The target is the transcription factor Pcc1, from the TACK group.

Target sequence: MKAKAVVRLNFSSDKQLQVVMQALKPEIDCSTTSRSKIFMNTESQTLILDFRATDTPALRAAMNSYLRLVDVAMNLLKFSE

Starting antibody Fv, with heavy chain (HC) and light chain (LC) each numbered sequentially: VH: QVQLVQSGAEVKKPGSSVKVSCKTSGGTFNDYAINWVRQAPGQGPEWMGRVVPVFGTANYAQKFQGRITITADKSTSTAYMELSSLTSEDTAIYYCARSLGLSPPDAFQYWGQGTLVTVSS VL: QSVLTQPPSASGTPGQRVTISCSGSSSNIDWFDVNWYQHLPGTAPKLLMSSDDERPSGVPARFSGSKSGTSASLAISGLRSEDEADYYCASYDLSLDAWVFGGGTKLTVL

The predicted pose of the binder on its target:
Amino acid sequence: MKAKAVVRLNFSSDKQLQVVMQALKPEIDCSTTSRSKIFMNTESQTLILDFRATDTPALRAAMNSYLRLVDVAMNLLKFSE
Amino acid sequence: QVQLVQSGAEVKKPGSSVKVSCKTSGGTFNDYAINWVRQAPGQGPEWMGRVVPVFGTANYAQKFQGRITITADKSTSTAYMELSSLTSEDTAIYYCARSLGLSPPDAFQYWGQGTLVTVSS
Amino acid sequence: QSVLTQPPSASGTPGQRVTISCSGSSSNIDWFDVNWYQHLPGTAPKLLMSSDDERPSGVPARFSGSKSGTSASLAISGLRSEDEADYYCASYDLSLDAWVFGGGTKLTVL
Repeated sequence: MKAKAVVRLNFSSDKQLQVVMQALKPEIDCSTTSRSKIFMNTESQTLILDFRATDTPALRAAMNSYLRLVDVAMNLLKFSE
Repeated sequence: QVQLVQSGAEVKKPGSSVKVSCKTSGGTFNDYAINWVRQAPGQGPEWMGRVVPVFGTANYAQKFQGRITITADKSTSTAYMELSSLTSEDTAIYYCARSLGLSPPDAFQYWGQGTLVTVSS
Repeated sequence: QSVLTQPPSASGTPGQRVTISCSGSSSNIDWFDVNWYQHLPGTAPKLLMSSDDERPSGVPARFSGSKSGTSASLAISGLRSEDEADYYCASYDLSLDAWVFGGGTKLTVL
């Protein structure tokens, strides 16, 4: 059973977007596996994460992995302010 | 309205390199990937690679790894594709293209006019 | 040679319905959406259909798309002379980690 999800993350500034994108960059470069693929795009201050997976467990694993990195990046930005 | 304007046609000798430009106007340069697609005579289109301008990193089709470089210059809103070690099989029209919108993430809605690259001795 | 297979040509008379097929595999069309492009010689390609069956703004309703398993189809009803063009299907391929295209179908309006 194939599964997909699109996640839109709205940020309040270009700086927030840039910090998050830098944190995700190494993972996106290696995003393709035998069970999942992620596409990353932007629209203004919105980060768009498009997940495609072979099944719902693979989709959940991919989404959890990437959204955890977003959370880490946002927490680090708070400390630098 | 988003427009993609490419550099002019080029005639190249085998073994040389070509660098094609793609200038964006009428929209944001940073949104969505800028993709490069070529089409040789009598053949279907062939995706070469892409760059997302805000990342500055590119992804390439395996066929072109090692001889393609795709870059973005945010100050001029221009993407570049450079292909080295040219052979006659690289004779094609080269297009830049991008999406604008949500679905699918790389449905190429906007295309440049194309750049003919001819490789001959 | 193309990853996605299309008939090299199709034809019809004005007012008829024409269908152009696109055959792929479990590594592309089965997983990923199919897009269709219309290409008139001397112009840039035009996105004709996205997400298997979604028409972009400005595309007439007589164009429709469908997908079943590893195959996709573009249908043109009420065929007109201005529909004479090359038509390409496209999808993402997981094994190649790349966008892939069909070889194209040259549509002739008789």

All structures here are computed, and every change in binding reflects a model's prediction for that variant rather than a measurement.

Step 1 changes HC Asp31 to His and HC Ala33 to Leu, a pair that is likely detrimental to binding relative to the starting design. Neither original CDR-H1 residue holds a steady contact with the target, and the variant cannot be placed with confidence. The added bulk may disturb the loop, but the contacts offer no explanation. The start remains the working design.

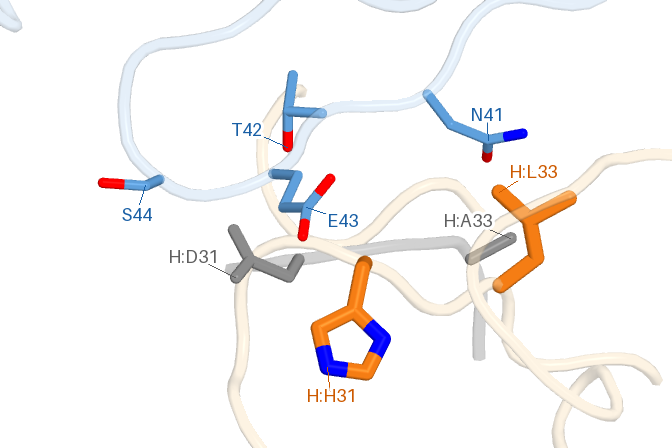
HC Asp31 to His and HC Ala33 to Leu near target Asn41 to Ser44, with old side chains gray, new ones orange and target residues blue. Only one of the repeated predictions is pictured each time, with dashes for its possible hydrogen bonds; some don't hold up in repeat predictions, and the text doesn't count them.

Step 2 changes LC Phe32 to Tyr, which is predicted to be detrimental for binding. The CDR-L1 phenylalanine lies against target Phe39 and Arg52, whereas tyrosine yields no reliable pose. The only difference is a hydroxyl, which may lack room or a hydrogen-bonding partner here. Phenylalanine stays.

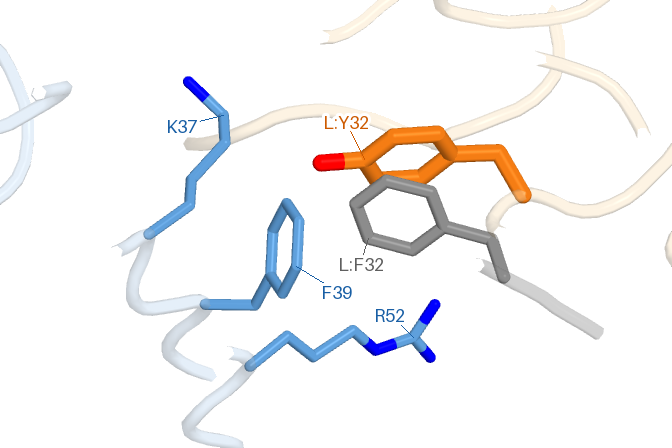
LC Phe32 to Tyr, with target Lys37, Phe39 and Arg52.

In step 3, the binder bearing HC Asp31 to Val and HC Phe55 to Arg is expected to engage the target less tightly than the working design does. HC Asp31 has no stable contact to lose, but HC Phe55, in CDR-H2, rests on target Met21, Lys25 and Met40. Arginine would bring positive charge to a largely greasy patch beside a lysine. That is a plausible cause, though the pose is uncertain and the valine may contribute. Both are dropped.

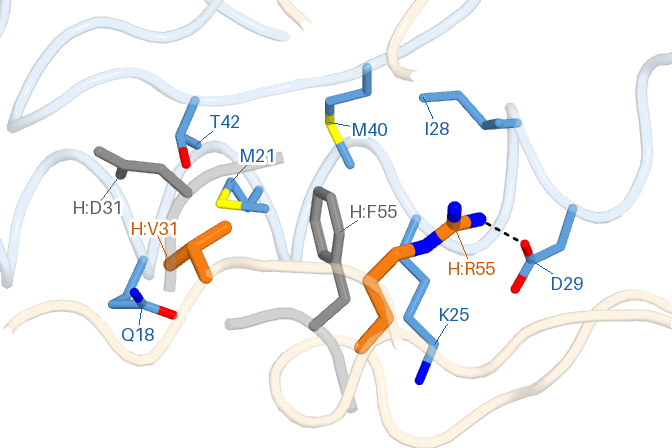
HC Phe55 to Arg and HC Asp31 to Val, with target residues including Met21, Lys25, Met40 and Thr42.

Step 4 changes HC Leu102 to Gln and HC Asp106 to Met, and the predicted outcome against the working design is a wash. Both sit in CDR-H3. Position 102 has no steady contact with either side chain, and position 106 gives up only a glancing touch on target Asn41. Little is lost or added, and the working design stands.

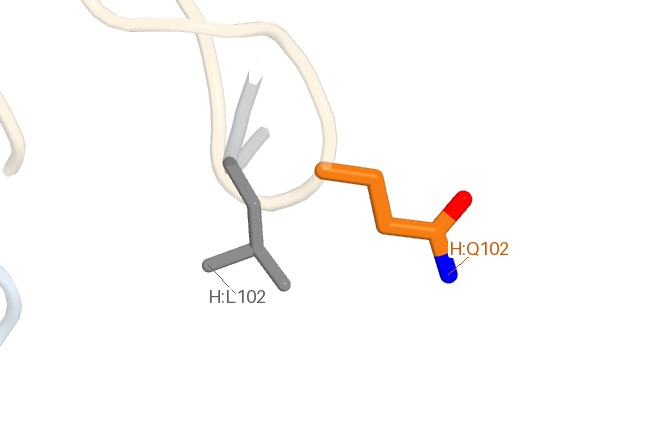
HC Leu102 to Gln, with the old binder laid onto the new pose and no target residue close enough to draw.

When step 5 applies HC Ala33 to Val and HC Phe55 to Thr, contact with the target should weaken. No dependable pose emerges. Threonine is probably too short to cover target Met21, Lys25 and Met40 as the ring does, although enlarging HC Ala33, which has no steady contact, could also matter. Neither is kept.

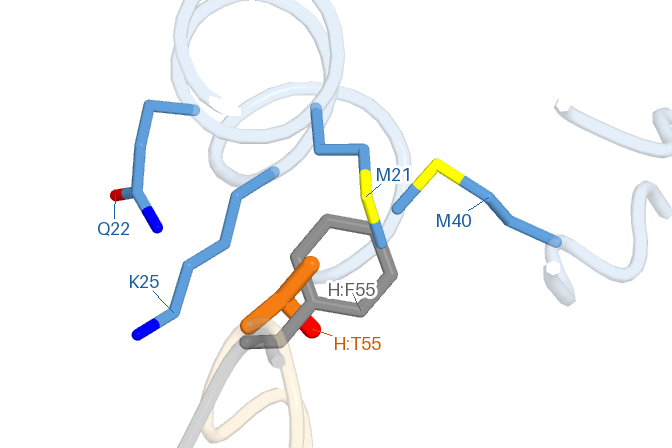
HC Phe55 to Thr, with target Met21, Gln22, Lys25 and Met40.

Step 6 changes HC Ser99 to Gly and HC Asp106 to Asn, which together are likely beneficial for binding relative to the working design. Where aspartate only grazes target Asn41, asparagine forms a hydrogen bond, perhaps because its amide can donate as well as accept. HC Gly99, like the serine, makes no steady contact, but it may let CDR-H3 settle differently, so the credit cannot be divided. A backbone hydrogen bond to target Lys2 also passes from LC Asp30 to LC Ser26. This variant becomes the working design.

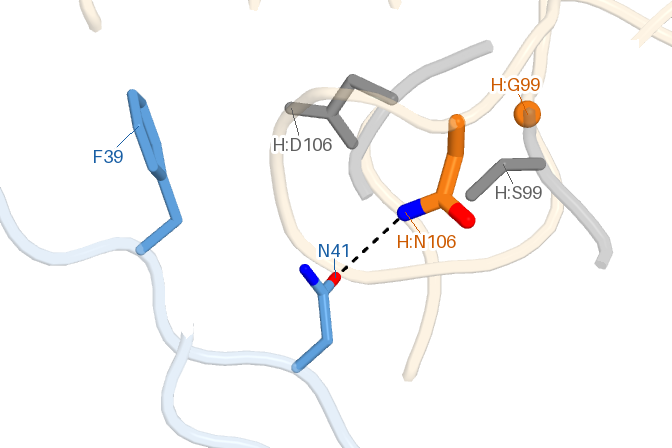
HC Asp106 to Asn and HC Ser99 to Gly, with target Phe39 and Asn41.

Step 7 changes HC Phe55 to Glu and HC Leu102 to Asp, a combination modelled as neutral for binding. The pose shifts. Glutamate retains packing on target Met21, Gln22 and Lys25, loses Met40 and adds a backbone hydrogen bond to Gln22. HC Leu102 packs against and hydrogen-bonds to target Asn41 in the working design, while aspartate merely brushes Glu43. HC Ser103 loses its bonds to target Met40 and Asn41, and HC Asp31 gains contacts with target Thr42 and Ser44 but nears the like-charged Asp14. The trades appear to cancel, and the pair is not adopted.

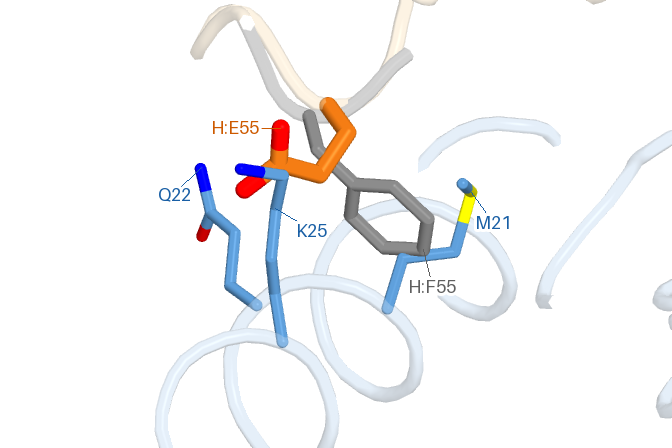
HC Phe55 to Glu, with target Met21, Gln22 and Lys25 and the old binder laid onto the new pose.

In step 8, the binder bearing HC Phe55 to Tyr and HC Ser103 to Thr is predicted to engage the target far less tightly than the working design does. Two sets of contacts are at stake: the ring's packing on the target's helix and Met40, and the CDR-H3 serine's hydrogen bonds to target Asn41 and the Met40 backbone. Without a trustworthy pose, this step cannot say which suffers. Both are discarded.

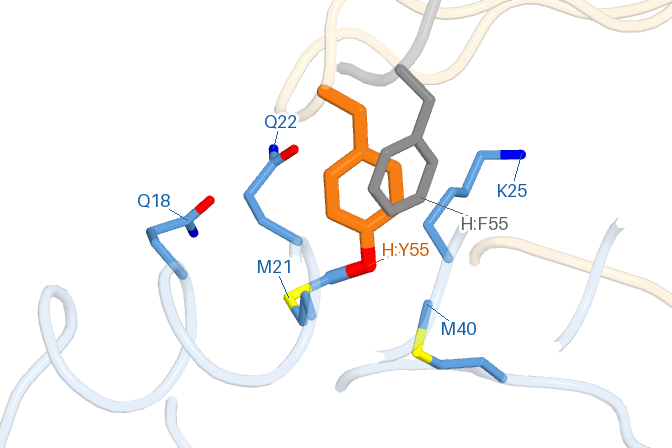
HC Phe55 to Tyr, with target Gln18, Met21, Gln22, Lys25 and Met40.

Step 9 changes HC Phe55 to Tyr alone, and the computed outcome is a large loss against the working design. Again the binder finds no convincing placement, so tyrosine is enough to account for step 8, and the threonine's effect remains unknown. A hydroxyl on the rigid ring may not fit among target Met21, Gln22, Lys25 and Met40. Polarity alone seems an insufficient reason, since the flexible glutamate of step 7 is tolerated in a shifted pose. Phenylalanine is retained.

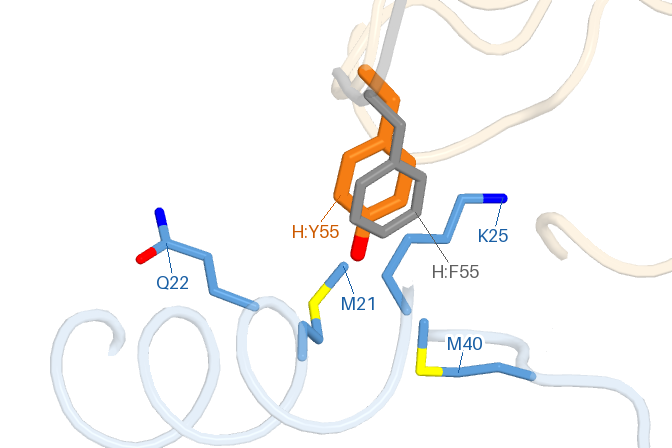
HC Phe55 to Tyr, with target Met21, Gln22, Lys25 and Met40.

When step 10 applies HC Leu102 to Met and LC Ile29 to Phe, contact with the target should strengthen. Methionine preserves the packing and backbone hydrogen bond at target Asn41 and also reaches Met40, as might suit a longer, unbranched side chain. HC Val54 now packs on target Met21, while LC Ser26 loses its bond to Lys2. LC position 29, in CDR-L1, has no steady contact before or after, but an indirect contribution is possible. Both replacements enter the working design.

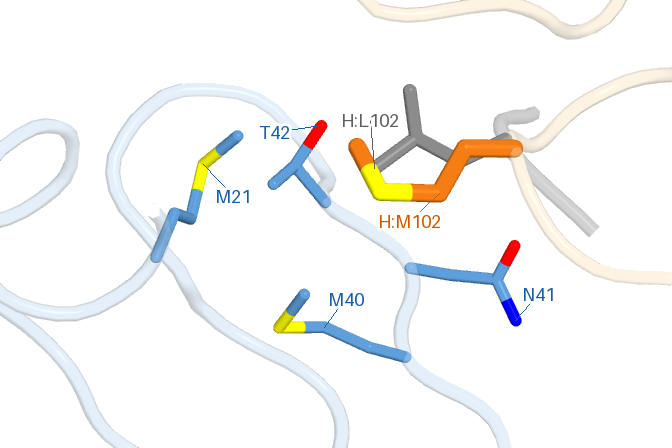
HC Leu102 to Met, with target Met21, Met40, Asn41 and Thr42.

Step 11 changes LC Leu94 to Asp, which is likely beneficial for binding relative to the working design. The CDR-L3 leucine can only pack against target Lys37. Aspartate keeps that packing and adds a salt bridge, the probable source of the gain. Elsewhere, HC Pro105 picks up target Arg52 and LC Trp31 trades Lys2 for Lys37, while HC Thr57 loses packing on Lys25 and HC Ser103 its bond to the Met40 backbone. The aspartate is carried forward.

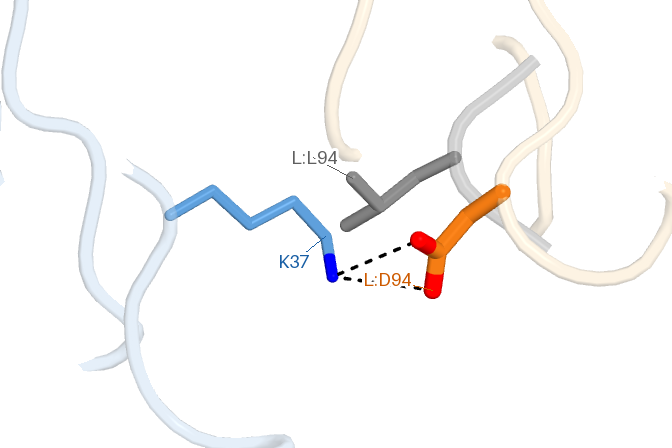
LC Leu94 to Asp, with target Lys37.

Step 12 changes HC Ser103 to Gln and LC Trp31 to Phe, which the prediction finds detrimental for binding. Glutamine keeps the packing on target Phe39 and the backbone bond to Asn41, but loses the serine's side-chain bond to Asn41. The smaller CDR-L1 ring still covers target Ser36, Lys37, Arg52 and Ala53, but not Thr54. LC Asp94 also stops packing on Lys37, and a new salt bridge from LC Asp33 to target Arg52 apparently cannot compensate. The working design is unchanged.

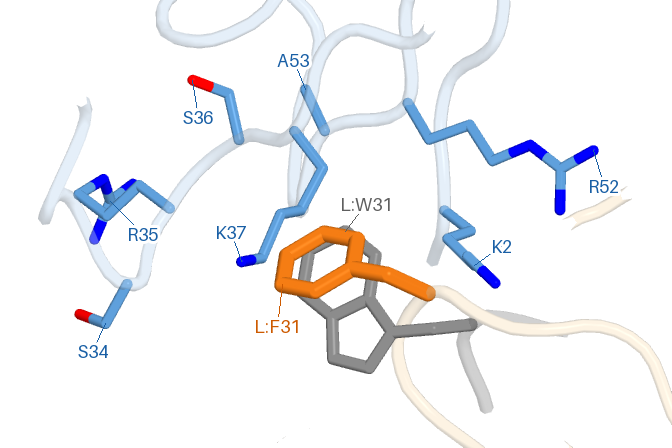
LC Trp31 to Phe, with target residues including Ser36, Lys37, Arg52 and Ala53.

In step 13, the binder bearing HC Pro104 to Tyr and HC Asn106 to Gln is expected to engage the target much less tightly than the working design does. Proline's packing on target Phe39 and asparagine's hydrogen bond to Asn41 both dwindle to faint touches. HC Asp31 also loses a bond to target Thr42, and HC Pro105 leaves Arg52. The larger side chains may push CDR-H3 out of position, and neither is kept.

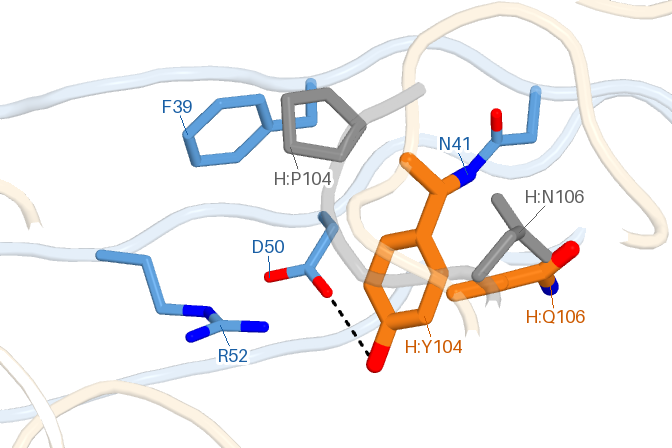
HC Pro104 to Tyr and HC Asn106 to Gln, with target Phe39, Asn41, Asp50 and Arg52 and the old binder laid onto the new pose.

Step 14 changes HC Val54 to Ile and HC Asn106 to Lys, and the predicted outcome against the working design is a large loss. Isoleucine extends the CDR-H2 packing from target Met21 to Gln18, while lysine lies against Asn41 without hydrogen-bonding to it. Bonds appear from HC Ser103 to the target's Met40 backbone and from LC Asp33 to Arg52, so the contacts explain the drop poorly. Losing the asparagine's bond is a suspect shared with step 13, though neither step isolates it. The pair is set aside.

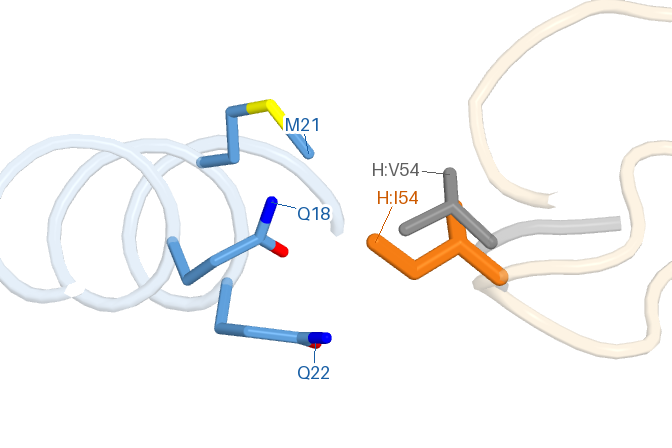
HC Val54 to Ile, with target Gln18, Met21 and Gln22.

When step 15 applies HC Val54 to Asp and HC Thr57 to Arg, contact with the target should weaken sharply. The valine packs on target Met21 and the threonine skims Lys25, but the variant's pose is unresolved. A carboxylate against methionine and an arginine near lysine could each be costly, so CDR-H2 stays as it is.

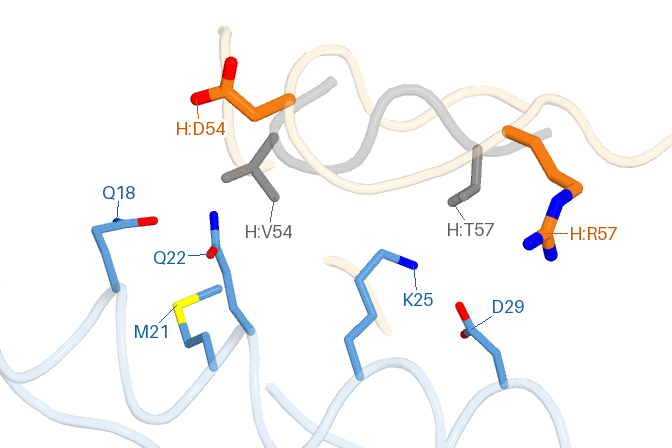
HC Val54 to Asp and HC Thr57 to Arg, with target residues including Met21, Lys25 and Asp29.

Step 16 changes HC Ser103 to Asn and HC Pro104 to Phe, which is likely very detrimental to binding relative to the working design. Asparagine still packs on target Phe39, but exchanges the serine's hydrogen bonds to Asn41 for packing and backbone bonds at Met40. Phenylalanine spreads beyond Phe39 to target Asn41 and Asp50, while HC Pro105 loses Arg52. The broader contact may come at the expense of the loop's shape and its hold on Asn41. Both are dropped.

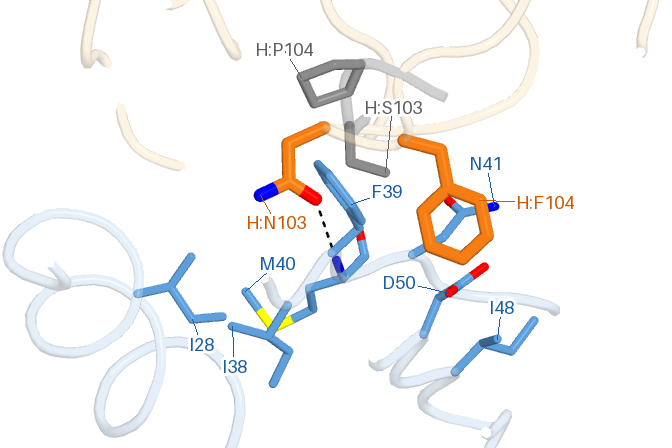
HC Ser103 to Asn and HC Pro104 to Phe, with target residues including Phe39, Met40, Asn41 and Asp50.

Step 17 changes HC Pro105 to Ser, which is computed to be detrimental for binding. Proline packs on target Phe39 and Arg52, serine on Phe39 only. HC Ser103 also loses its side-chain bond to target Asn41 and LC Asp94 its packing on Lys37, although LC Asp33 gains the Arg52 salt bridge. Proline probably supplies both a packing surface and stiffness that positions its neighbours, and it stays.

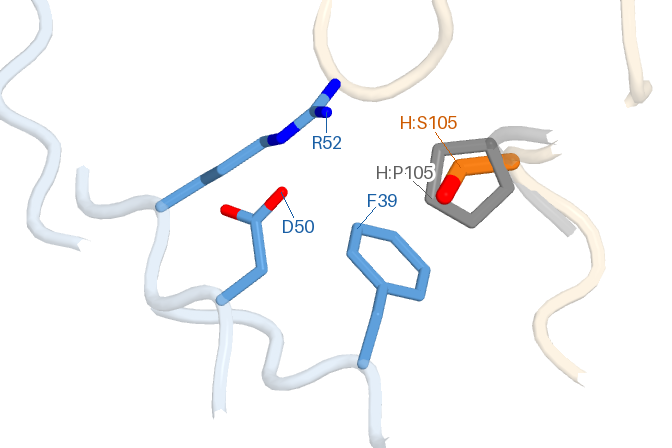
HC Pro105 to Ser, with target Phe39, Asp50 and Arg52.

In step 18, the binder bearing HC Val52 to Thr and LC Asp30 to Lys is predicted to engage the target more tightly than the working design does. The CDR-L1 aspartate has a backbone hydrogen bond to target Lys2, while the longer lysine bonds to the backbone of Ser34. HC position 52, in CDR-H2, makes no steady contact either way. LC Trp31 gains target Arg35, and HC Asp31 and HC Met102 pack on Thr42. Packing is lost between HC Met102 and target Met40, HC Pro104 and Phe39, and LC Asp94 and Lys37. This mixed exchange does not single out either replacement, and both are kept.

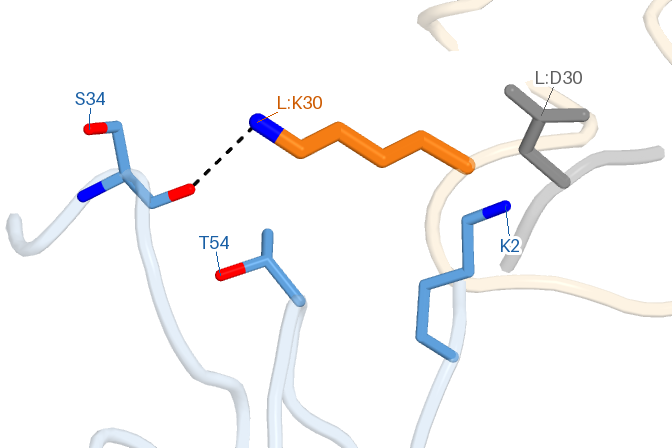
LC Asp30 to Lys, with target Lys2, Ser34 and Thr54.

The resulting design is the best overall, with a confidently modelled interface and much stronger predicted binding than the start. It carries HC Val52 to Thr, Ser99 to Gly, Leu102 to Met and Asp106 to Asn, plus LC Ile29 to Phe, Asp30 to Lys and Leu94 to Asp.

Final sequence: VH: QVQLVQSGAEVKKPGSSVKVSCKTSGGTFNDYAINWVRQAPGQGPEWMGRVTPVFGTANYAQKFQGRITITADKSTSTAYMELSSLTSEDTAIYYCARGLGMSPPNAFQYWGQGTLVTVSS VL: QSVLTQPPSASGTPGQRVTISCSGSSSNFKWFDVNWYQHLPGTAPKLLMSSDDERPSGVPARFSGSKSGTSASLAISGLRSEDEADYYCASYDDSLDAWVFGGGTKLTVL

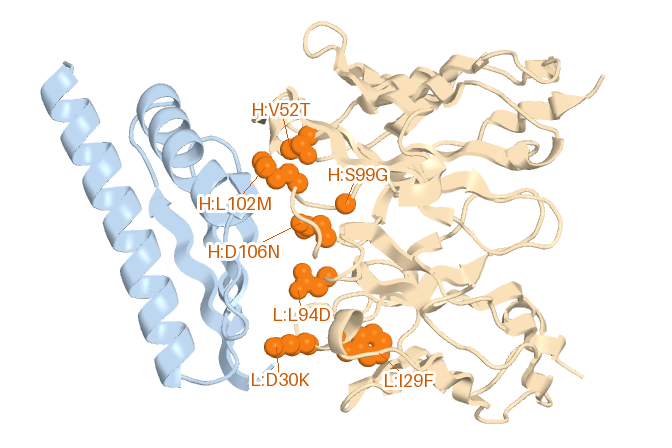
The whole final complex, with the target pale blue, the binder pale orange and side chains that differ from the start as orange spheres.

Against Pcc1, the predictions favor nonpolar side chains on the patch formed by target Met21, Lys25 and Met40, supplied by HC Val54, Phe55 and Met102. At target Asn41 they favor compact hydrogen-bonding partners, HC Ser103 and Asn106, with HC Asp31 bonding to neighbouring Thr42. Around target Phe39 and Arg52 they favor rings: HC Pro105, LC Phe32 and the broad LC Trp31. Acidic LC Asp94 and Asp33 pair with target Lys37 and Arg52, and LC Lys30 reaches the Ser34 backbone.

The clearest replacements to avoid, each unfavorable alone in the predictions, are tyrosine at HC 55 or LC 32 and serine at HC 105. On the weaker evidence of paired replacements, the predictions also disfavor enlarging HC 33, 103, 104 or 106 and placing charge at HC 54 or 57.